# Antibody variants against a Clostridium pasteurianum glutaredoxin-like protein

The target was the uncharacterized glutaredoxin-like 8.6 kDa protein from the rubredoxin operon of Clostridium pasteurianum. Its site consisted largely of loops, together with parts of several helices and a little strand, and the binder was an antibody Fv. All structures and binding effects described here came from computation, and none was measured.

Target sequence: MIKIYSTPTCPWCKKTKEYLKSKNIDFVDVNVADDMKEREEMRSLSKQSGVPVINIDGNIIVGFNKAEIDKLIEK

Starting design: VH: EVQLVQSGAEVKKPGESLKISCKGSGYTFTNYLIGWVRQMPGKGLEWMGMIYPDDSEIYYSEKFKVQVTISADKSISTAYLQWSSLKASDTAMYYCARVTTFGFYPIDYWGQGTLVTVSS VL: DIVMTQTPLSLSVTPGQPASISCRSSQSLDYYGLGSPLHWYLQKPGQSPQLLIYEVSIRASGVPDRFSGSGSGTDFTLKISRVEAEDVGVYYCMQSLQYPQTFGQGTKVEIK

Computed backbone of the complex, before any changes:
């Protein structure tokens, strides 16, 4: 399961989602601007407050990192 | 060991063209935006624009969008700033800058700068 | 464009004394209650700028703890608890809330 913590105006969040869509990979998009529970979950998982944060099967990526995403989705 | 290495200083005359470069190393070049910042002699920092090298999407500051062209060649990890016709008012230091994907996107690494002098 | 206004534009400090630099934005930099995209840079004489503090208050790697940042909304402050000779240069705030990113005018810090 792939989950992306994002906000509506985050350009790197948009790049991350576009990249995953280009690979035909399903993901759950969570808007942390509107959801305090998901915001706290993101902070707990990543130890910081910025977006995007990507959870790929329990592996946490902070920020857009195409190389790290590729590594995890090829497994 | 992240480095942004810019091309050397330039002395040009008004009306000449110029293309300066910024080569990134020590990181995955296509994961970050590269911005360009102007500093006129004795003045502060001005944001000119930035490029996402992976897809060549460019974001110009309004002041600069007709004055310069920003481009990148991701196959050699290099971003470019160019003028088709230099003016004396283009005399300045030009920095390339790496924009992060975290921490609300600060600039975390700067090139050493390229001094461009335009005089008759 | 968001206008960033720094005060003072110049500051002369006795070594070991504190310094304080103010940065004010023309609109709120609050980002959905997550924080503010406000960063501080130092350009030492003859050098490229370097990241000092990001997200208002987070020190970049290798930055001494005598540097601290604070603020919210439109008002932000950089403090140096004890100014040292190596701290001389021009300090800039920058916002990255919206494009284009914009810098303050700079604050020159000197030792007297």
């Amino acid at each position: 399961m792939i989950k992306i913590y994002s906000t509506p105006t985050c350009p790197w969040c948009k790049k991350t989602k576009e990249y995953l869509k280009s690979k035909n990979i399903d993901f759950v998009d969570v808007n942390v601007a509107d959801d305090m529970k998901e915001r706290e979950e993101m902070r707990s998982l990543s130890k910081q407050s910025g977006v995007p944060v990507i959870n790929i099967d329990g592996n946490i990526i902070v920020g857009f990192n195409k190389a790290e995403i590729d590594k995890l989705i090829e497994k | 060991e992240v480095q942004l290495v810019q091309s050397g200083a330039e002395v040009k005359k008004p009306g000449e063209s110029l293309k300066i470069s910024c080569k990134g190393s020590g990181y995955t070049f296509t994961n970050y935006l590269i911005g360009w910042v102007r500093q006129m002699p004795g003045k502060g920092l001005e944001w000119m624009g930035m490029i996402y090298p992976d897809d060549s999407e460019i974001y110009y500051s309004e002041k600069f969008k007709v004055q310069v062209t920003i481009s990148a060649d991701k196959s050699i990890s290099t971003a470019y700033l160019q003028w088709s016709s230099l003016k004396a008012s283009d005399t300045a230091m030009y920095y390339c800058a790496r924009v992060t994907t975290f921490g609300f996107y600060p600039i975390d690494y700067w090139g050493q700068g390229t001094l461009v002098t335009v005089s008759s | 464009d968001i206008v960033m206004t720094q005060t003072p534009l110049s500051l002369s400090v006795t070594p070991g004394q504190p310094a304080s630099i103010s940065c004010r934005s023309s609109q709120s930099l609050d980002y959905y209650g997550l924080g503010s995209p406000l960063h501080w840079y130092l350009q030492k004489p003859g050098q490229s700028p370097q990241l000092l503090i990001y997200e208002v208050s987070i020190r970049a790697s290798g930055v001494p703890d005598r540097f601290s940042g604070s603020g919210s909304g439109t008002d932000f402050t950089l403090k140096i608890s004890r100014v040292e000779a190596e701290d001389v240069g021009v300090y800039y705030c920058m916002q990255s809330l919206q494009y284009p990113q914009t810098f303050g005018q700079g604050t020159k810090v000197e030792i007297k």

Numbering runs sequentially along each chain and follows no antibody scheme. Binder residues are marked heavy-chain or light-chain, and all others belong to the target. Each candidate was built on the baseline, the best design up to that point, and compared with it.

## Heavy-chain CDR3 beside Gly50 and Val51

The first candidate changed heavy-chain glycine 103 to valine, at a position with no consistent target contact. The modelled interface improved slightly, and this became the baseline. The valine lay against Val51, and their backbones shared a hydrogen bond. Another backbone bond appeared between heavy-chain Thr101 and the target's Phe64. Valine is much less flexible than glycine, so it may have steadied the loop in a shape suited to this pairing.

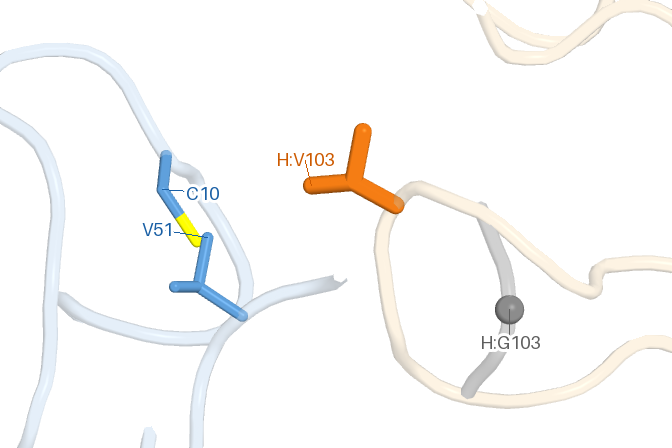
Heavy-chain glycine 103 to valine near Cys10 and Val51, with the old binder laid onto the new pose (old side chain gray, new orange, target blue). These views use one predicted model apiece and draw its polar contacts as dashes; the text goes by what most predictions agree on, which may be fewer bonds.

Next came heavy-chain phenylalanine 102 to asparagine. The ring had rested on Gly50, Val62 and Gly63. Predicted affinity was far higher, and the change was kept. The asparagine stayed against Gly50 and hydrogen-bonded to Gln48, while the light chain gained bonds to Arg39 and the Ser49 backbone. A smaller, polar side chain probably suited this glycine-rich surface and let neighbouring loops settle closer.

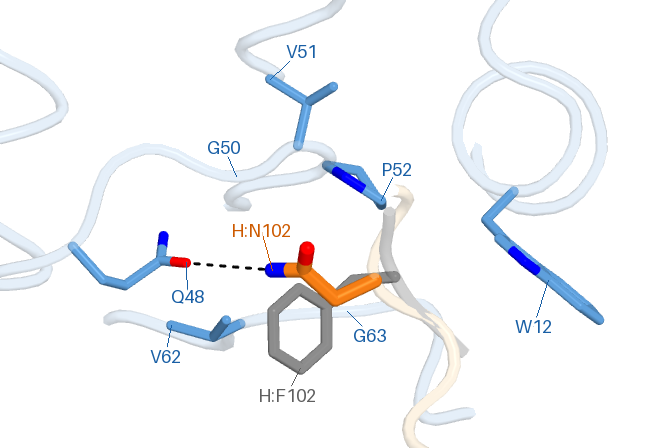
Heavy-chain phenylalanine 102 to asparagine, among target residues including Gln48, Gly50, Val62 and Gly63.

## The flanking loops and the centre of the site

One candidate combined heavy-chain asparagine 31 to histidine, heavy-chain tyrosine 52 to threonine and light-chain tyrosine 32 to threonine. The asparagine had bonded to Asn65 and the Lys66 backbone, and the heavy-chain tyrosine had leaned on Trp12. The light-chain tyrosine had covered Thr7, Pro8 and Ala33, with hydrogen bonds to Thr9 and Arg39.

This candidate ranked far lower and was dropped. The model could not place it on the target with confidence, so no new contacts could be read. Removing two aromatic rings and a polar anchor together may have left too little support, but no single change could be blamed.

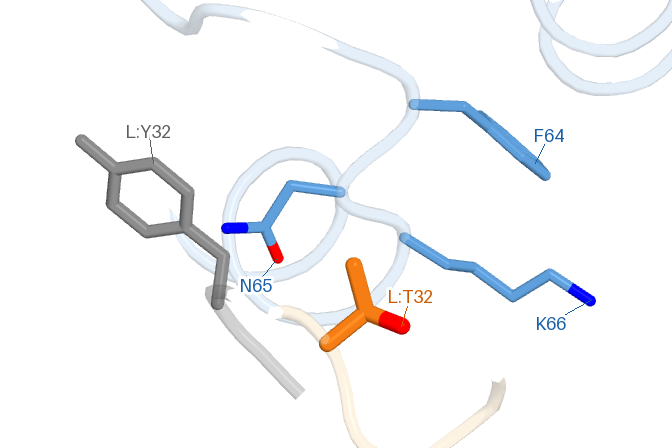
Light-chain tyrosine 32 to threonine, with the old binder laid onto the new pose and target Phe64, Asn65 and Lys66 drawn.

Light-chain glycine 33 to tryptophan replaced a residue whose backbone bonded to both Arg39 and Arg43. By the model, the result was less likely to bind, so the glycine stayed. Only the Arg39 bond survived there, and the salt bridge from heavy-chain Asp55 to the target's Lys15 also disappeared. The bulky indole may have disturbed a turn that presented its backbone to the two arginines.

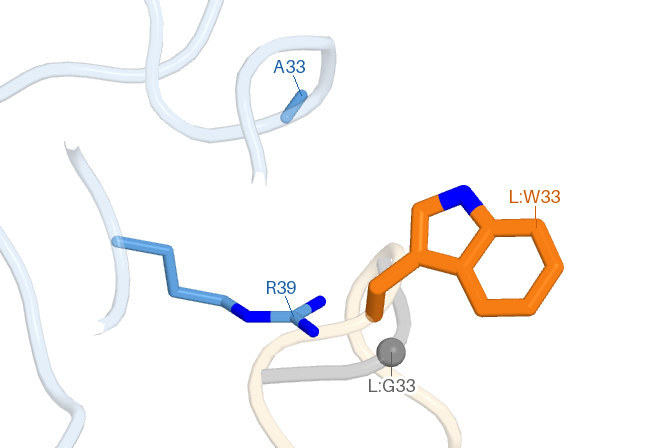
Light-chain glycine 33 to tryptophan beside target Ala33 and Arg39.

Heavy-chain phenylalanine 104 to tyrosine added a hydroxyl to a ring that sat against Ser49 and Gly50. The modelled interface deteriorated, and the baseline stood. The tyrosine held only Gly50, and heavy-chain Asn102 lost its contacts with Gln48 and Gly50. There was perhaps no room for the hydroxyl without shifting the loop.

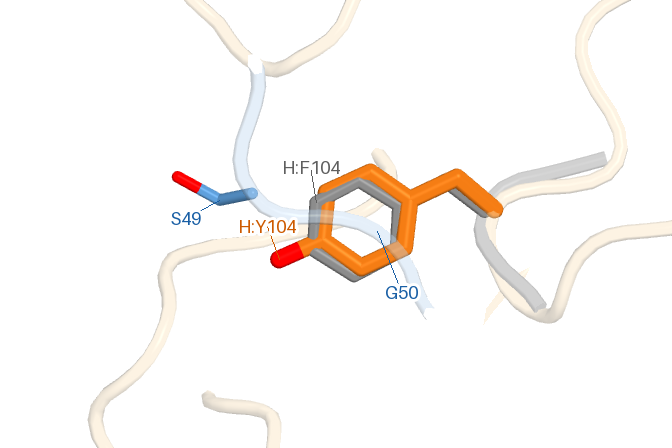
Heavy-chain phenylalanine 104 to tyrosine next to target Ser49 and Gly50.

Another candidate changed heavy-chain threonine 101 to lysine. The threonine had nestled against Trp12 and Phe64 and hydrogen-bonded to the Phe64 backbone. Predicted affinity was far lower, and the change was discarded. Lysine kept those contacts, but its surroundings rearranged: heavy-chain Tyr52 left Trp12, and heavy-chain Asp55 traded Lys15 for Lys66. A long, charged side chain probably fitted poorly beside the two aromatic rings.

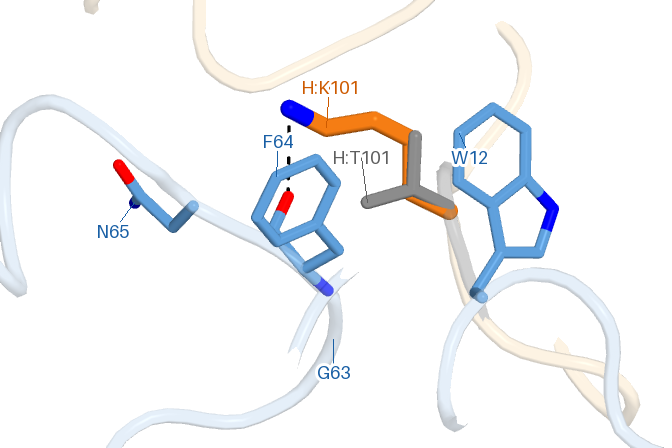
Heavy-chain threonine 101 to lysine, with target Trp12, Gly63, Phe64 and Asn65.

At the same position against Trp12 and Phe64, heavy-chain threonine 101 to alanine shortened the side chain. It ranked lower and was not kept. Alanine retained the Trp12 contact and the backbone pairing with Phe64, but lost the packing against Phe64 and the second hydrogen bond to it. Taken with the lysine result, this suggested a space best filled by a compact, branched residue.

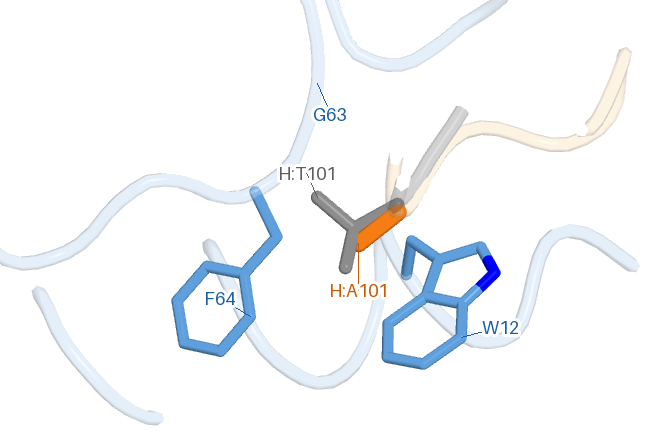
Heavy-chain threonine 101 to alanine, with target Trp12, Gly63 and Phe64.

## The rim of the interface

Heavy-chain asparagine 31 to aspartate put a charge on the residue that had bonded to Asn65 and the Lys66 backbone. The modelled interface improved, making this the new baseline. The aspartate touched Asn65 and Lys66 and bonded to the backbones of Lys66 and Ala67. These two residues begin a helix, where exposed backbone NH groups and a partial positive charge favor a carboxylate, so helix capping was the likely benefit. The bond from heavy-chain Asn102 to Gln48 vanished, suggesting it had been dispensable.

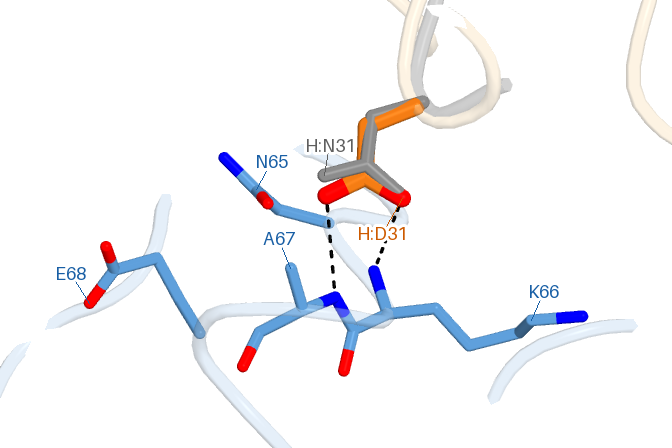
Heavy-chain asparagine 31 to aspartate at target Asn65, Lys66, Ala67 and Glu68.

Three light-chain changes came together: glycine 35 to alanine, proline 37 to valine and isoleucine 58 to leucine. Of the old residues, only the isoleucine had a regular partner, Gln48. The candidate ranked slightly higher, and all three were carried forward. The leucine still met Gln48, the alanine grazed Ser49 and the valine made no lasting contact, while light-chain Leu34 lost a backbone bond to Ser49. These contacts did not explain the small gain or single out its source.

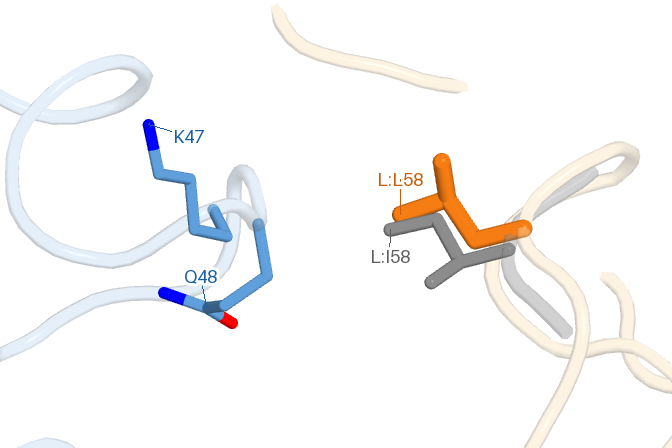
Light-chain isoleucine 58 to leucine near target Lys47 and Gln48.

Heavy-chain tyrosine 52 to phenylalanine removed the hydroxyl from a ring lying against Trp12. Predicted affinity was lower, so tyrosine was retained. The phenylalanine still met Trp12 and also reached Phe64, which left the decline unexplained by the contacts.

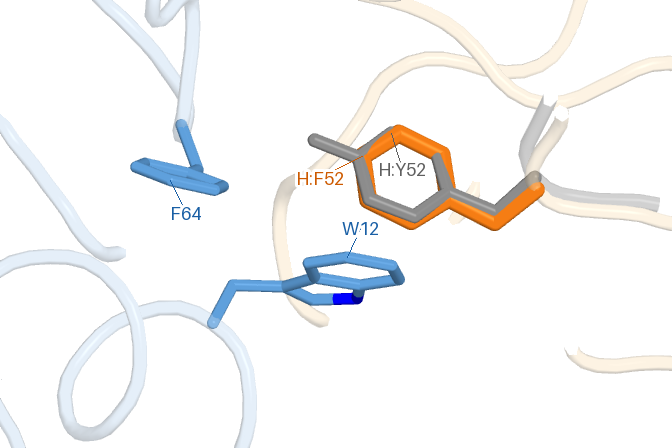
Heavy-chain tyrosine 52 to phenylalanine beside target Trp12 and Phe64.

Light-chain leucine 34 to tryptophan enlarged a residue that touched Val32, Arg39 and Ser49 and bonded through its backbone to Arg43. The ranking was essentially unchanged, and the baseline kept its leucine. The indole spread over Thr7, Val32, Ala33, Arg39 and Arg43, but light-chain Tyr32 and light-chain Gly33 lost their backbone bonds to Arg39. The wider coverage and the lost bonds may have cancelled out.

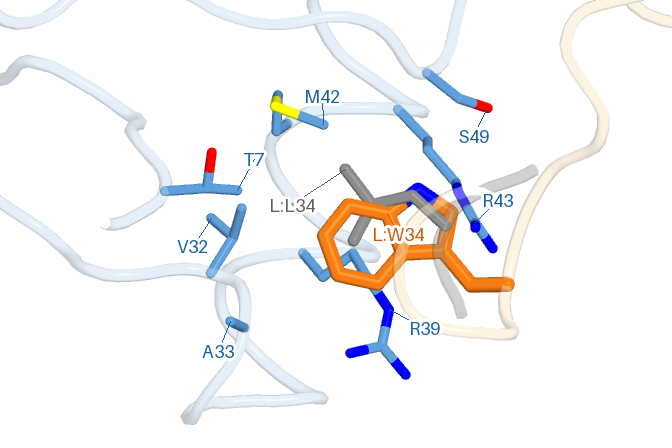
Light-chain leucine 34 to tryptophan, among target residues including Thr7, Val32, Ala33, Arg39 and Arg43.

## The CDR3 loops and the surface around Trp12

Heavy-chain valine 103 to proline altered the residue that lay on Cys10 and Val51 and paired with the Val51 backbone. The modelled interface deteriorated sharply, and valine stayed. Proline only brushed Val51, and the backbone bond was gone. Heavy-chain Thr101 also lost its backbone pairing with Phe64, and heavy-chain Tyr105 came away from Trp12. Proline has no backbone NH to donate and restricts the chain's shape, either of which could have unseated the loop.

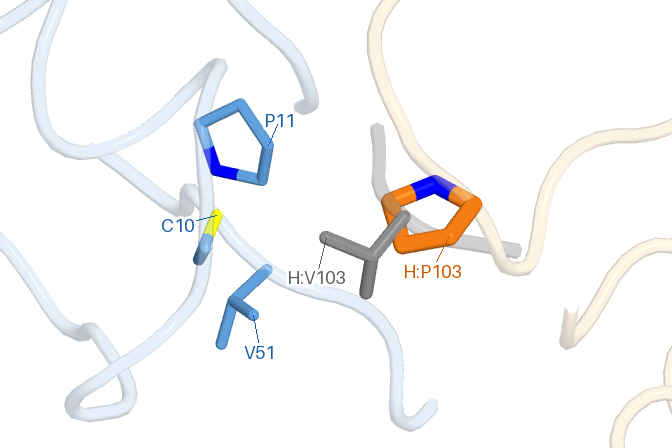
Heavy-chain valine 103 to proline, with target Cys10, Pro11 and Val51.

Light-chain glutamine 101 to phenylalanine involved a CDR3 position with no persistent target contact. The model judged this candidate more likely to bind, and it became the baseline. The phenylalanine did not engage the target either, although heavy-chain Tyr52 gained a contact with Lys15. An indirect effect on the antibody's own loop packing was possible, but the contacts gave no clear reason.

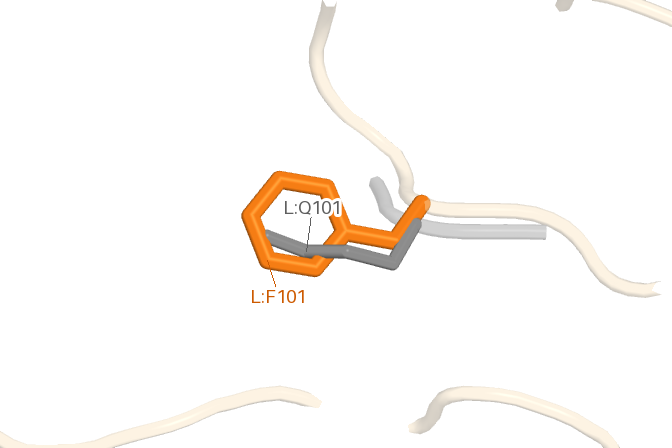
Light-chain glutamine 101 to phenylalanine, with no target residue near enough to draw.

Heavy-chain threonine 101 to valine was paired with heavy-chain asparagine 102 to threonine. The old threonine had sat against Trp12 and Phe64, bonding to the latter's backbone, while the asparagine by now only skimmed its surroundings, including Gly50, Val51 and Val62. Predicted affinity was higher, and both changes were adopted.

The valine preserved both aromatic contacts and the backbone pairing with Phe64, and the new threonine settled onto Gly50, Val51 and Val62. Heavy-chain Tyr52 gained a bond to the Phe64 backbone, heavy-chain Asp31 gained one to the Glu68 backbone, and heavy-chain Tyr59 reached Trp12. Two short, branched residues plausibly fitted this largely nonpolar stretch more snugly, though their contributions could not be separated.

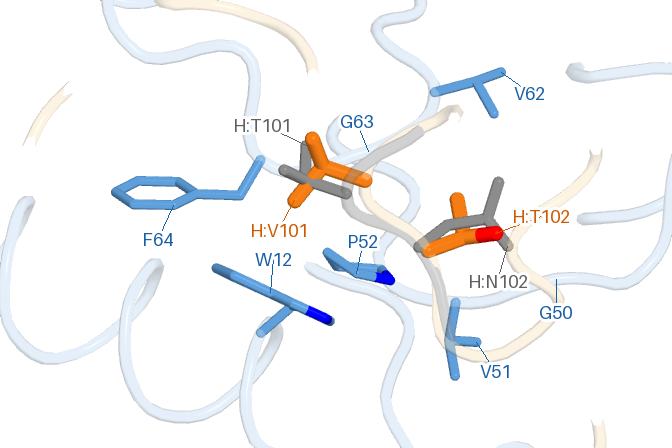
Heavy-chain threonine 101 to valine and asparagine 102 to threonine, with target residues including Trp12, Gly50, Val51, Val62 and Phe64.

Heavy-chain leucine 33 to tryptophan replaced another of the side chains touching Trp12. This candidate ranked far lower and was set aside. The new indole still met Trp12, but heavy-chain Tyr52 lost its packing with Trp12 and Phe64, and heavy-chain Tyr59 lost Trp12 as well. The larger ring seemed to crowd out its neighbours.

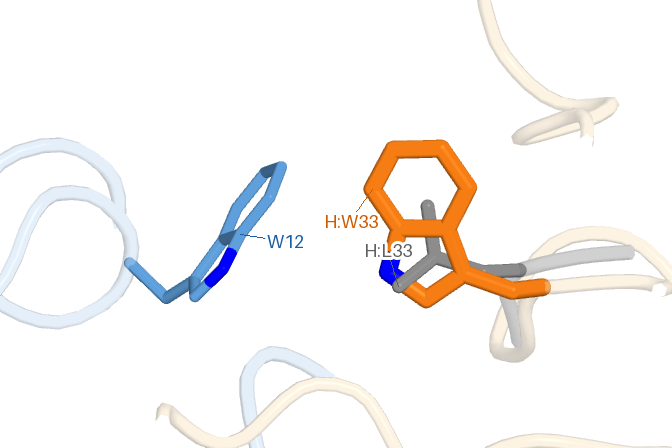
Heavy-chain leucine 33 to tryptophan against target Trp12.

Heavy-chain threonine 102 to asparagine came with light-chain aspartate 30 to leucine and light-chain tyrosine 99 to proline. The threonine had rested on Gly50, Val51 and Val62, and neither light-chain residue had a stable target partner. The modelled interface deteriorated, leaving the baseline in place. The asparagine bonded to Gln48 and kept Gly50 but gave up both valines. The new light-chain residues made no regular contact, yet light-chain CDR1 lost backbone bonds to Arg39. Reduced packing, a shifted light-chain loop or both could have been responsible.

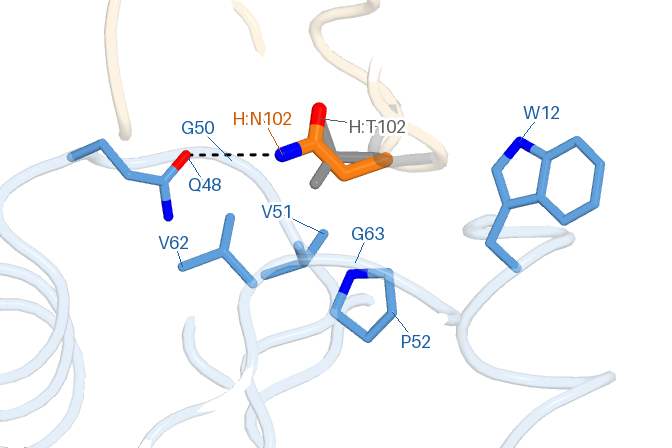
Heavy-chain threonine 102 to asparagine, with target residues including Gln48, Gly50, Val51 and Val62.

A further candidate joined heavy-chain tyrosine 52 to leucine, heavy-chain valine 101 to alanine and light-chain valine 56 to alanine. Both heavy-chain residues had touched Trp12 and Phe64 and bonded to the Phe64 backbone, whereas the light-chain valine had no consistent contact. By the model, the combination was less likely to bind, and it was not adopted. The leucine held only Trp12, while heavy-chain Ala101 kept its predecessor's contacts. Light-chain Ala56 found no partner, and light-chain Leu58 lost Gln48. Thinner coverage of Phe64 was a plausible cause, but none of the changes was isolated.

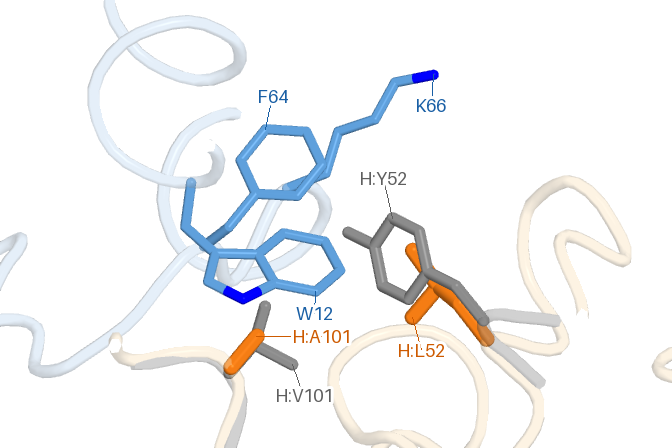
Heavy-chain valine 101 to alanine and tyrosine 52 to leucine, near target Trp12, Phe64 and Lys66.

## The whole interface

The best design overall was the baseline that introduced heavy-chain Val101 and Thr102. It also carried heavy-chain Asp31 and Val103, and light-chain Ala35, Val37, Leu58 and Phe101. It ranked far higher than the starting design, and its interface was predicted with confidence.

Final design: VH: EVQLVQSGAEVKKPGESLKISCKGSGYTFTDYLIGWVRQMPGKGLEWMGMIYPDDSEIYYSEKFKVQVTISADKSISTAYLQWSSLKASDTAMYYCARVTVTVFYPIDYWGQGTLVTVSS VL: DIVMTQTPLSLSVTPGQPASISCRSSQSLDYYGLASVLHWYLQKPGQSPQLLIYEVSLRASGVPDRFSGSGSGTDFTLKISRVEAEDVGVYYCMQSLQYPFTFGQGTKVEIK

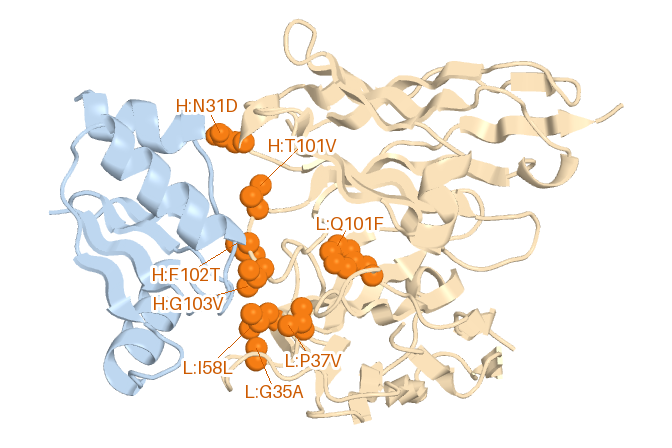
The final complex, with the target pale blue, the binder pale orange and side chains that differ from the start as orange spheres.

## What the site favored

The predictions favored a heavy-chain CDR3 that paired its backbone with the target at Phe64 and Val51. Compact, branched side chains suited heavy-chain positions 101 to 103, followed by phenylalanine at 104 against Ser49 and Gly50. The target's Trp12 was best enclosed by several partners together: heavy-chain Leu33, Tyr52, Tyr59, Val101 and Tyr105.

At the rim, the model preferred aspartate at heavy-chain position 31 to cap the helix beginning at Lys66. The best design also kept salt bridges from heavy-chain Asp54 and Asp55 to the target's Lys66 and Lys15. On the other flank, light-chain Tyr31 and Tyr32 covered the loop around Thr7, light-chain Gly33 and Leu34 offered their backbones to Arg39 and Arg43, and light-chain Glu55 and Leu58 met Gln48.

In the heavy chain, the predictions argued most strongly against proline at 103, lysine at 101, phenylalanine at 102 and tryptophan at 33. They also disfavored heavy-chain Ala101, Phe52 and Tyr104, and light-chain Trp33. Extra bulk at an existing contact tended to cost neighbouring interactions, so the model generally favored side chains that filled their space and left the backbone hydrogen bonds intact.